# Mutating an antibody Fv against a Eubacteriales sigma-70 domain protein

The target is an RNA polymerase sigma-70 domain-containing protein from Eubacteriales, possibly a single domain of it: MFPEPLSAEEEKNCLEQMAKGDEEARNILIERNLRLVAHVAKKYSNSKVDQDDLISIGSIGLIKGINSFNLEKGARLSTYVSRCIDNEILMHLRATKKLGAEVYLNEPIRQRQR

The starting binder is an antibody Fv: VH: QVQLQESGPGLVKPSETLSLTCTVSGFSISRNNLHWVRQAPGKGLEWLGVILFIRITLYNTPFTSRLTISVDTSKNQFSLKLSSVTAADTAVYYCARLVSRGVAHWGQGTLVTVSS VL: EIVLTQSPDFQSVTPKEKVTITCRASQSVGLALHWYQQKPDQSPKLLIKHADELASGIPSRFSGSGSGTDFTLTINSLEAEDAATYYCQQAKDGTRTFGQGTKLEIK

H: and L: mark the heavy and light chains, and unprefixed residues belong to the target. Numbering is sequential along each chain, not by an antibody scheme. All structures and outcomes here are computed predictions, plausible but untested by experiment.

The site has two chemical characters. A polar loop, S45 to D50, carries K48 and leads into a helix beginning with Q51, D52 and D53, making a strongly acidic corner. Alongside lies a more hydrophobic helical surface, with I30, L34, I55, I60 and I63, the small S56 and S59, and F2 contributed by a loop.

## Round 1: H:S100G, H:R101W and L:D93Y

Combining H:S100G and H:R101W in CDR-H3 with L:D93Y in CDR-L3 leaves predicted affinity about the same. Glycine gives up the serine's hydrogen bond to D53, while tryptophan packs against I57 where arginine only grazed the target. L:Y93, like the aspartate before it, hardly reaches Q51. The new packing may offset the lost bond, and the starting sequence remains the working design.

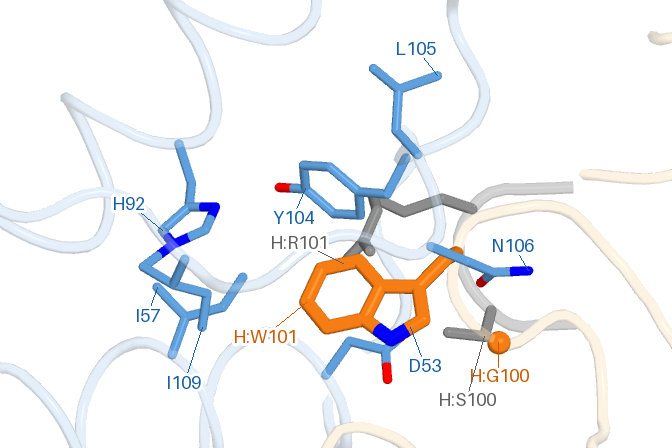
H:R101W and H:S100G near D53, I57 and H92, with old side chains gray, new ones orange and target residues blue. The close-ups each come from a single predicted structure, whose polar contacts are dashed; a bond that most other predictions lack is treated as absent in the text.

## Round 2: H:F53L and H:L58F

With H:F53L and H:L58F, both in CDR-H2, the modelled interface improves. H:L53 keeps the phenylalanine's packing against S56 and I60 but lets go of L105. H:F58 still meets F2 and exchanges M1 for I55. Elsewhere, the hydrogen bond from H:S100 to D53 drops out.

An aromatic ring against F2 and I55 plausibly fills this hydrophobic patch better, although neither mutation is tested alone. Both enter the working design.

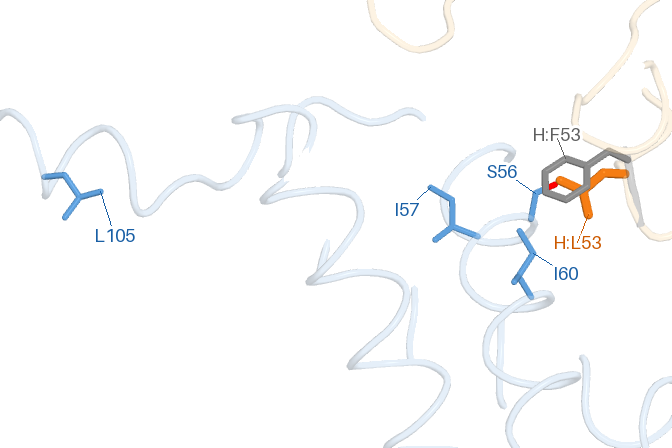
H:F53L beside target residues S56, I57, I60 and L105.

## Round 3: H:H35K, H:R101Y and L:A32P

The variant carrying H:H35K, H:R101Y and L:A32P is a far poorer predicted binder. In the working design, H:H35 in CDR-H1 hydrogen-bonds to D52, while H:R101 only brushes H92 and L:A32, in CDR-L1, only brushes D50.

The variant cannot be placed reliably, so there are no new contacts to read. Lysine may miss the histidine's bonding geometry, or proline may distort its loop. All three mutations are dropped.

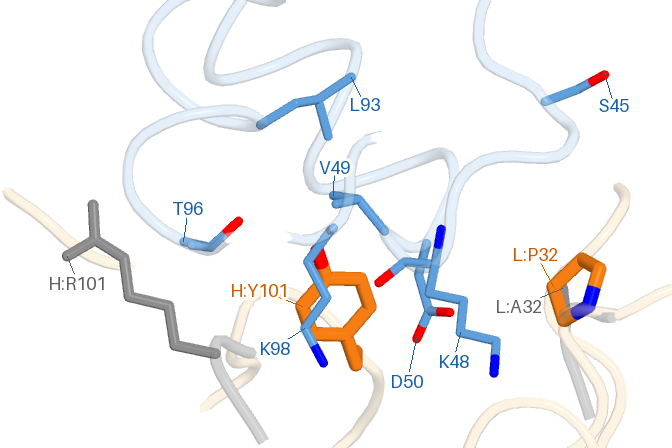
H:R101Y and L:A32P overlaid on the earlier pose, with target residues including K48, V49, D50 and T96.

## Round 4: H:V99E and L:A91K

Pairing H:V99E in CDR-H3 with L:A91K in CDR-L3 is predicted to weaken binding greatly. H:V99 lies at the fringe of D50 and D53, and L:A91 rests against D50 while its backbone hydrogen-bonds to that of Q51.

No dependable complex emerges, and neither mutation is kept. Glutamate would bring negative charge toward the aspartates. Lysine looks complementary, but may not fit where the backbones approach so closely.

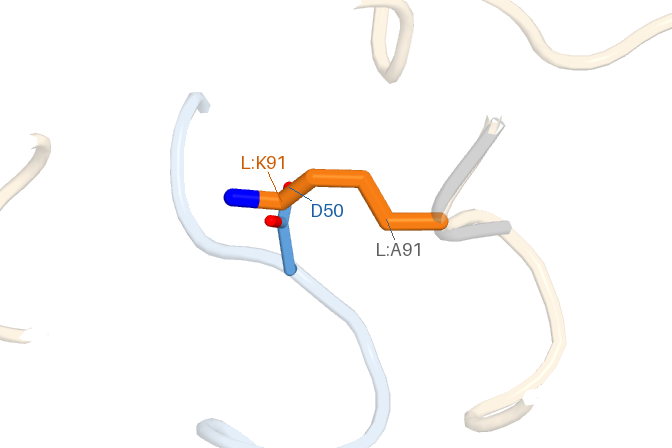
L:A91K overlaid on the earlier pose, next to target D50.

## Round 5: H:L52K and L:A32N

H:L52K in CDR-H2 comes with L:A32N in CDR-L1, and the modelled interaction gets much weaker. The leucine had packed against I55, whereas the alanine scarcely met D50.

The variant's orientation on the target is uncertain. Putting a charge against an isoleucine is a likely cost, but this round cannot separate the two mutations, and the pair is set aside.

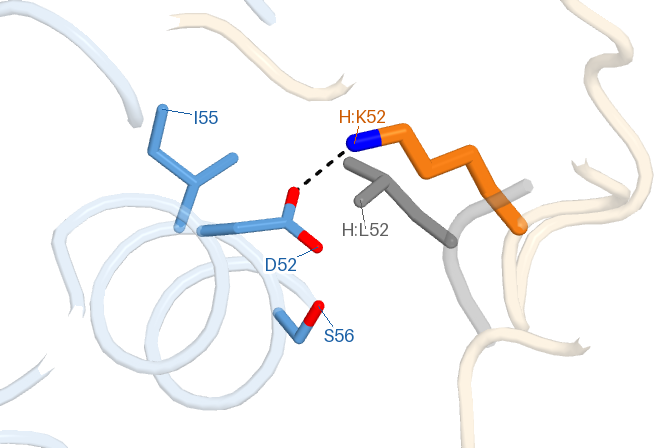
H:L52K with target residues D52, I55 and S56.

## Round 6: L:G94L

L:G94L, in CDR-L3, makes no appreciable difference to predicted binding. Where glycine only skimmed Q51 and D52, leucine packs against both and reaches F2 and I55. L:L31 also gains packing against K48, but H:F58 loses I55.

The leucine may partly be taking over surface that the heavy chain already covered, so the extra contact brings no net benefit. Glycine stays.

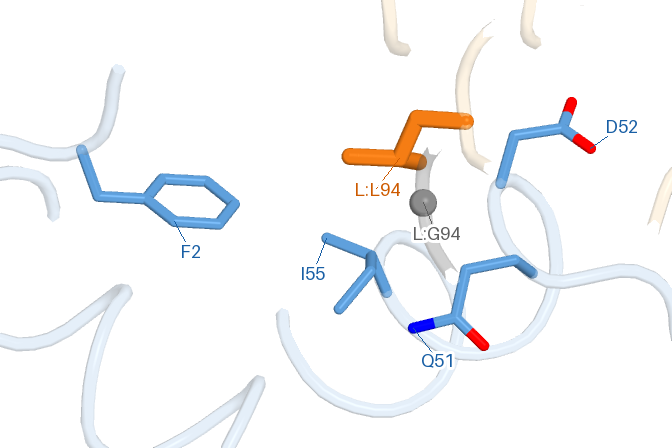
L:G94L among target residues F2, Q51, D52 and I55.

## Round 7: H:F58L, L:H34Y and L:R96F

When the reversion H:F58L is combined with L:H34Y in CDR-L1 and L:R96F in CDR-L3, the modelled interface deteriorates sharply. L:R96 had packed against D50 and formed salt bridges with D50 and D52; phenylalanine merely grazes D52. L:Y34 hydrogen-bonds to D50 without the histidine's packing, and H:L58 holds F2 but not I55.

The Fv shifts, picking up some packing elsewhere but losing, among other contacts, the hydrogen bond from H:N33 to D53. Removing the aspartates' positive partner is probably part of the damage. The working design is unchanged.

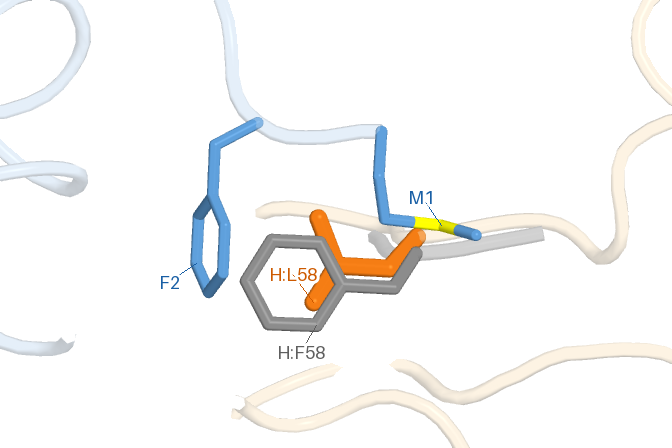
H:F58L near target M1 and F2, with the old binder overlaid on the new pose.

## Round 8: L:H34Y

With L:H34Y alone, predicted affinity is lower. Again the hydrogen bond to D50 survives, the packing against it goes, and the pose moves. H:I56, H:F58 and H:V99 gain packing against E31, L34 and D50 respectively, but H:N33 loses D53, H:L53 loses I60 and H:F58 loses I55.

The longer tyrosine seems to keep its bond only by displacing the Fv, and histidine is retained. The setback is smaller than in round 7, suggesting that the other mutations there added harm.

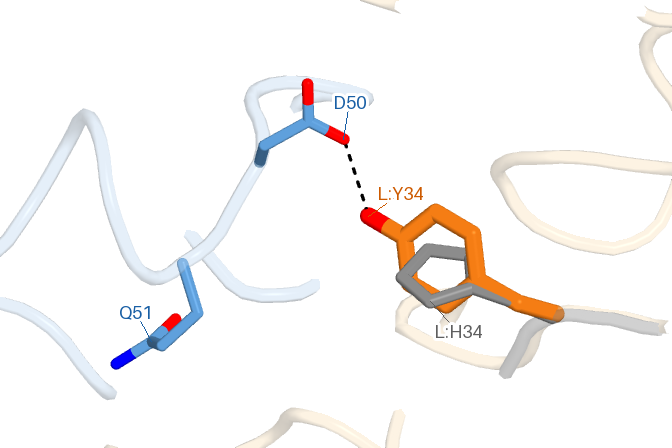
L:H34Y near target D50 and Q51, with the old binder overlaid on the new pose.

## Round 9: L:R96K

L:R96K makes the Fv a much poorer predicted binder. Lysine preserves the salt bridges with D50 and D52, but the packing against D50 disappears and the pose shifts.

Positive charge alone appears insufficient. Arginine's flat guanidinium group can lie against one carboxylate while bonding to another, a geometry that lysine's amine probably cannot reproduce. Arginine stays.

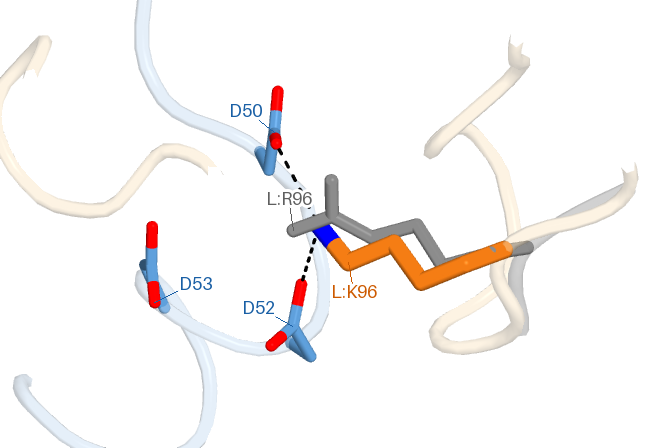
L:R96K with target aspartates D50, D52 and D53.

## Round 10: L:D52E and L:A91Y

After L:D52E in CDR-L2 and L:A91Y in CDR-L3, predicted affinity is far lower. The binder's L:D52 had formed a salt bridge with K48, and L:A91 had fitted against D50 and Q51.

The model finds no trustworthy arrangement for this variant, which is discarded. Since glutamate conserves the charge, the bulky tyrosine is the likelier cause.

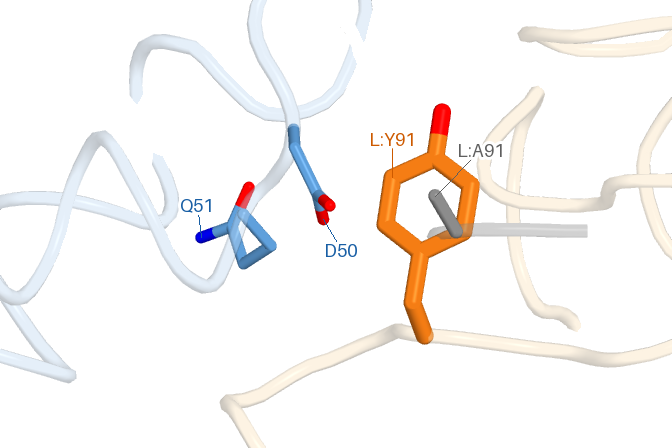
L:A91Y beside target D50 and Q51.

## Round 11: L:A91L

On its own, L:A91L is predicted to weaken binding severely. The alanine's packing against D50 and backbone bond to Q51 give way to a complex with no well-defined pose.

Lysine, tyrosine and leucine differ in chemistry but all exceed alanine in size, so lack of room is the simplest reading, though only leucine is tested in isolation. Alanine is kept.

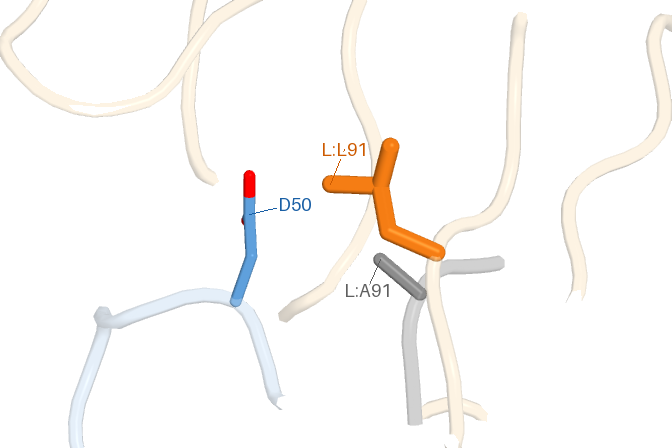
L:A91L next to target D50.

## Round 12: L:G94T

L:G94T yields a better predicted binder. Threonine touches Q51 and D52 only lightly, as glycine did, and adds a glancing contact with I55.

These contacts do not explain the gain. A compact, beta-branched residue may steady CDR-L3 in a way that neither glycine nor leucine does. The mutation joins the working design.

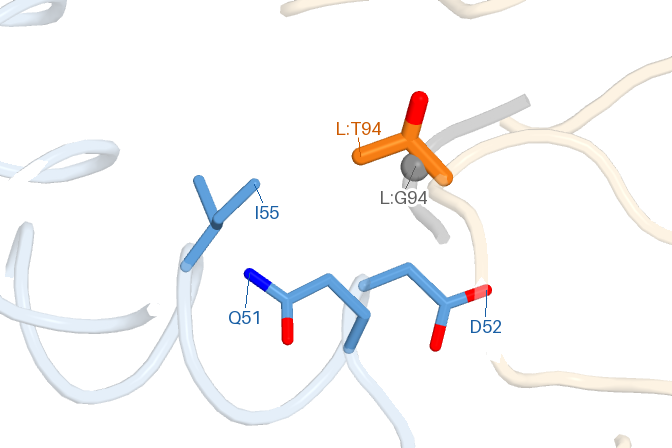
L:G94T with target residues Q51, D52 and I55.

## Round 13: H:N33R and H:F58P

With H:N33R in CDR-H1 and H:F58P in CDR-H2, the modelled interface deteriorates badly. The asparagine had hydrogen-bonded to D53, S56 and the backbone of D52, and the phenylalanine had packed against F2.

No credible pose remains, and both mutations are dropped. Arginine may be too long for that close network despite its favorable charge, while proline removes the ring and could strain the backbone.

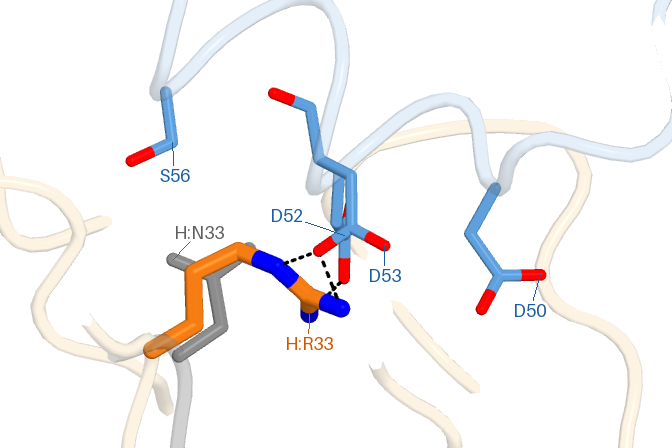
H:N33R with target residues D50, D52, D53 and S56.

## Round 14: H:L52K and H:V99R

H:L52K, now paired with H:V99R, makes the modelled interaction far weaker. In the working design, H:L52 packs against D52 and I55, and H:V99 just reaches D53.

The variant has no reliable placement and is not kept. Both variants containing H:L52K fare similarly, consistent with a need for a hydrophobic residue there, though the arginine may contribute.

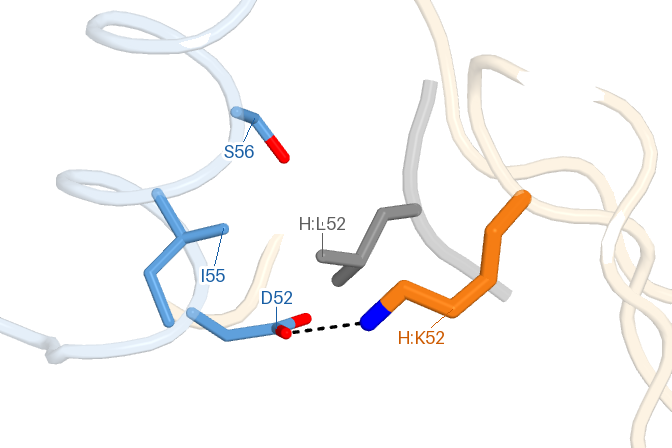
H:L52K beside target D52, I55 and S56.

## Round 15: H:I54V, H:I56F and L:A32N

Together, H:I54V and H:I56F in CDR-H2 and L:A32N in CDR-L1 are predicted to strengthen binding. Where H:I56 met only L34, phenylalanine spreads across I30, E31, L34 and S59. H:V54 gives up the isoleucine's packing against S59 and has no lasting contact. L:N32 hydrogen-bonds to D50 and the backbone of V49, where alanine had no consistent partner.

The pose adjusts, bringing H:R55 against I30 and I63 and letting L:K92 hydrogen-bond to the backbone of S45. Broader hydrophobic cover and new polar bonds could both help, but the credit cannot be divided. All three are carried forward. That L:A32N is accommodated here also points to H:L52K as the trouble in round 5.

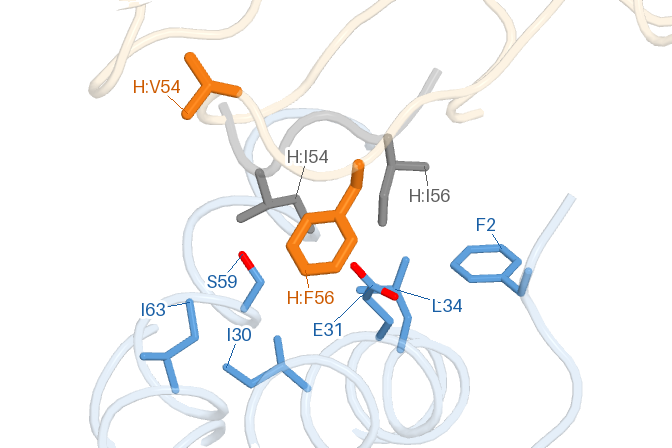
H:I56F and H:I54V with target residues including I30, E31, L34 and S59.

## Round 16: L:T95V

Predicted affinity is essentially unchanged by L:T95V in CDR-L3. Neither threonine nor the similarly shaped valine engages the target steadily, and new packing between H:S100 and D50 brings no evident advantage. Threonine stays.

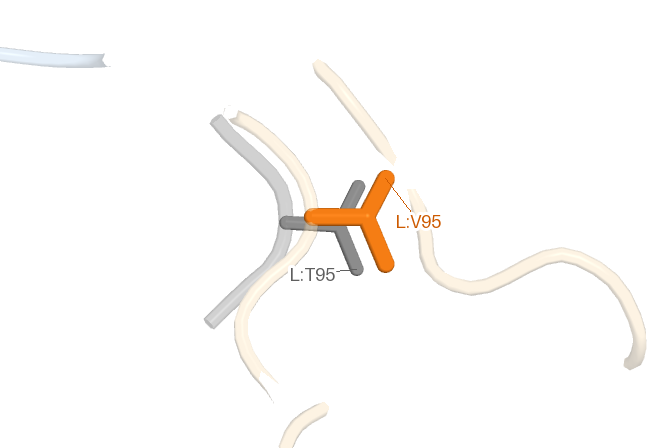
L:T95V, with no target residue near enough to be drawn.

## The resulting design

The best design comes from round 15 and carries H:F53L, H:I54V, H:I56F, H:L58F, L:A32N and L:G94T. It is a far better predicted binder than the start, with a confidently modelled interface.

Its sequence is: VH: QVQLQESGPGLVKPSETLSLTCTVSGFSISRNNLHWVRQAPGKGLEWLGVILLVRFTFYNTPFTSRLTISVDTSKNQFSLKLSSVTAADTAVYYCARLVSRGVAHWGQGTLVTVSS VL: EIVLTQSPDFQSVTPKEKVTITCRASQSVGLNLHWYQQKPDQSPKLLIKHADELASGIPSRFSGSGSGTDFTLTINSLEAEDAATYYCQQAKDTTRTFGQGTKLEIK

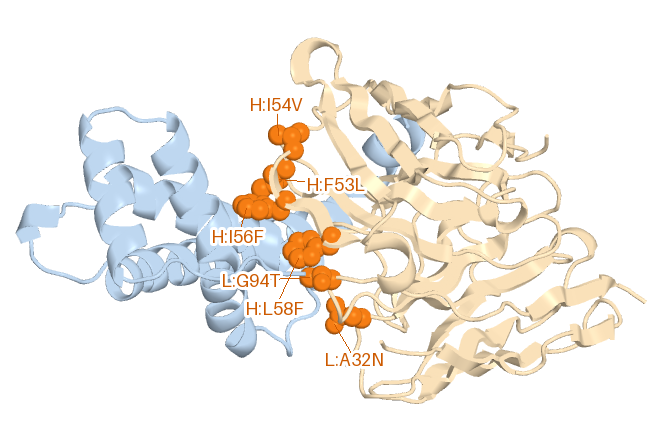
The whole final complex, with the target pale blue, the binder pale orange and side chains that differ from the start as orange spheres.

## What this target wants from a binder

At the acidic corner, the predictions favor precisely fitting polar groups. L:R96 bridges D50 and D52, L:H34 and L:N32 bond to D50, H:H35 bonds to D52, and H:N33 ties together D52, D53 and S56. L:A91 apparently needs to stay small, and threonine is preferred to glycine or leucine at L:94. Nearby, L:D52 and L:E53 pair with K48, while L:H50 holds both K48 and D50.

On the hydrophobic surface, they favor nonpolar CDR-H2 side chains: leucines at H:52 and H:53 against I55 and I60, and phenylalanines at H:56, over I30 and L34, and H:58, against F2. Most of that evidence comes from combined mutations.

The models argue against enlarging L:A91, putting tyrosine at L:34, or replacing L:R96, even with lysine. Variants that introduce charge at H:33, H:35, H:52 or H:99 also fare much worse, although none of those mutations is tested alone. Acidic as this site is, shape and hydrogen-bond geometry appear to matter more than added positive charge.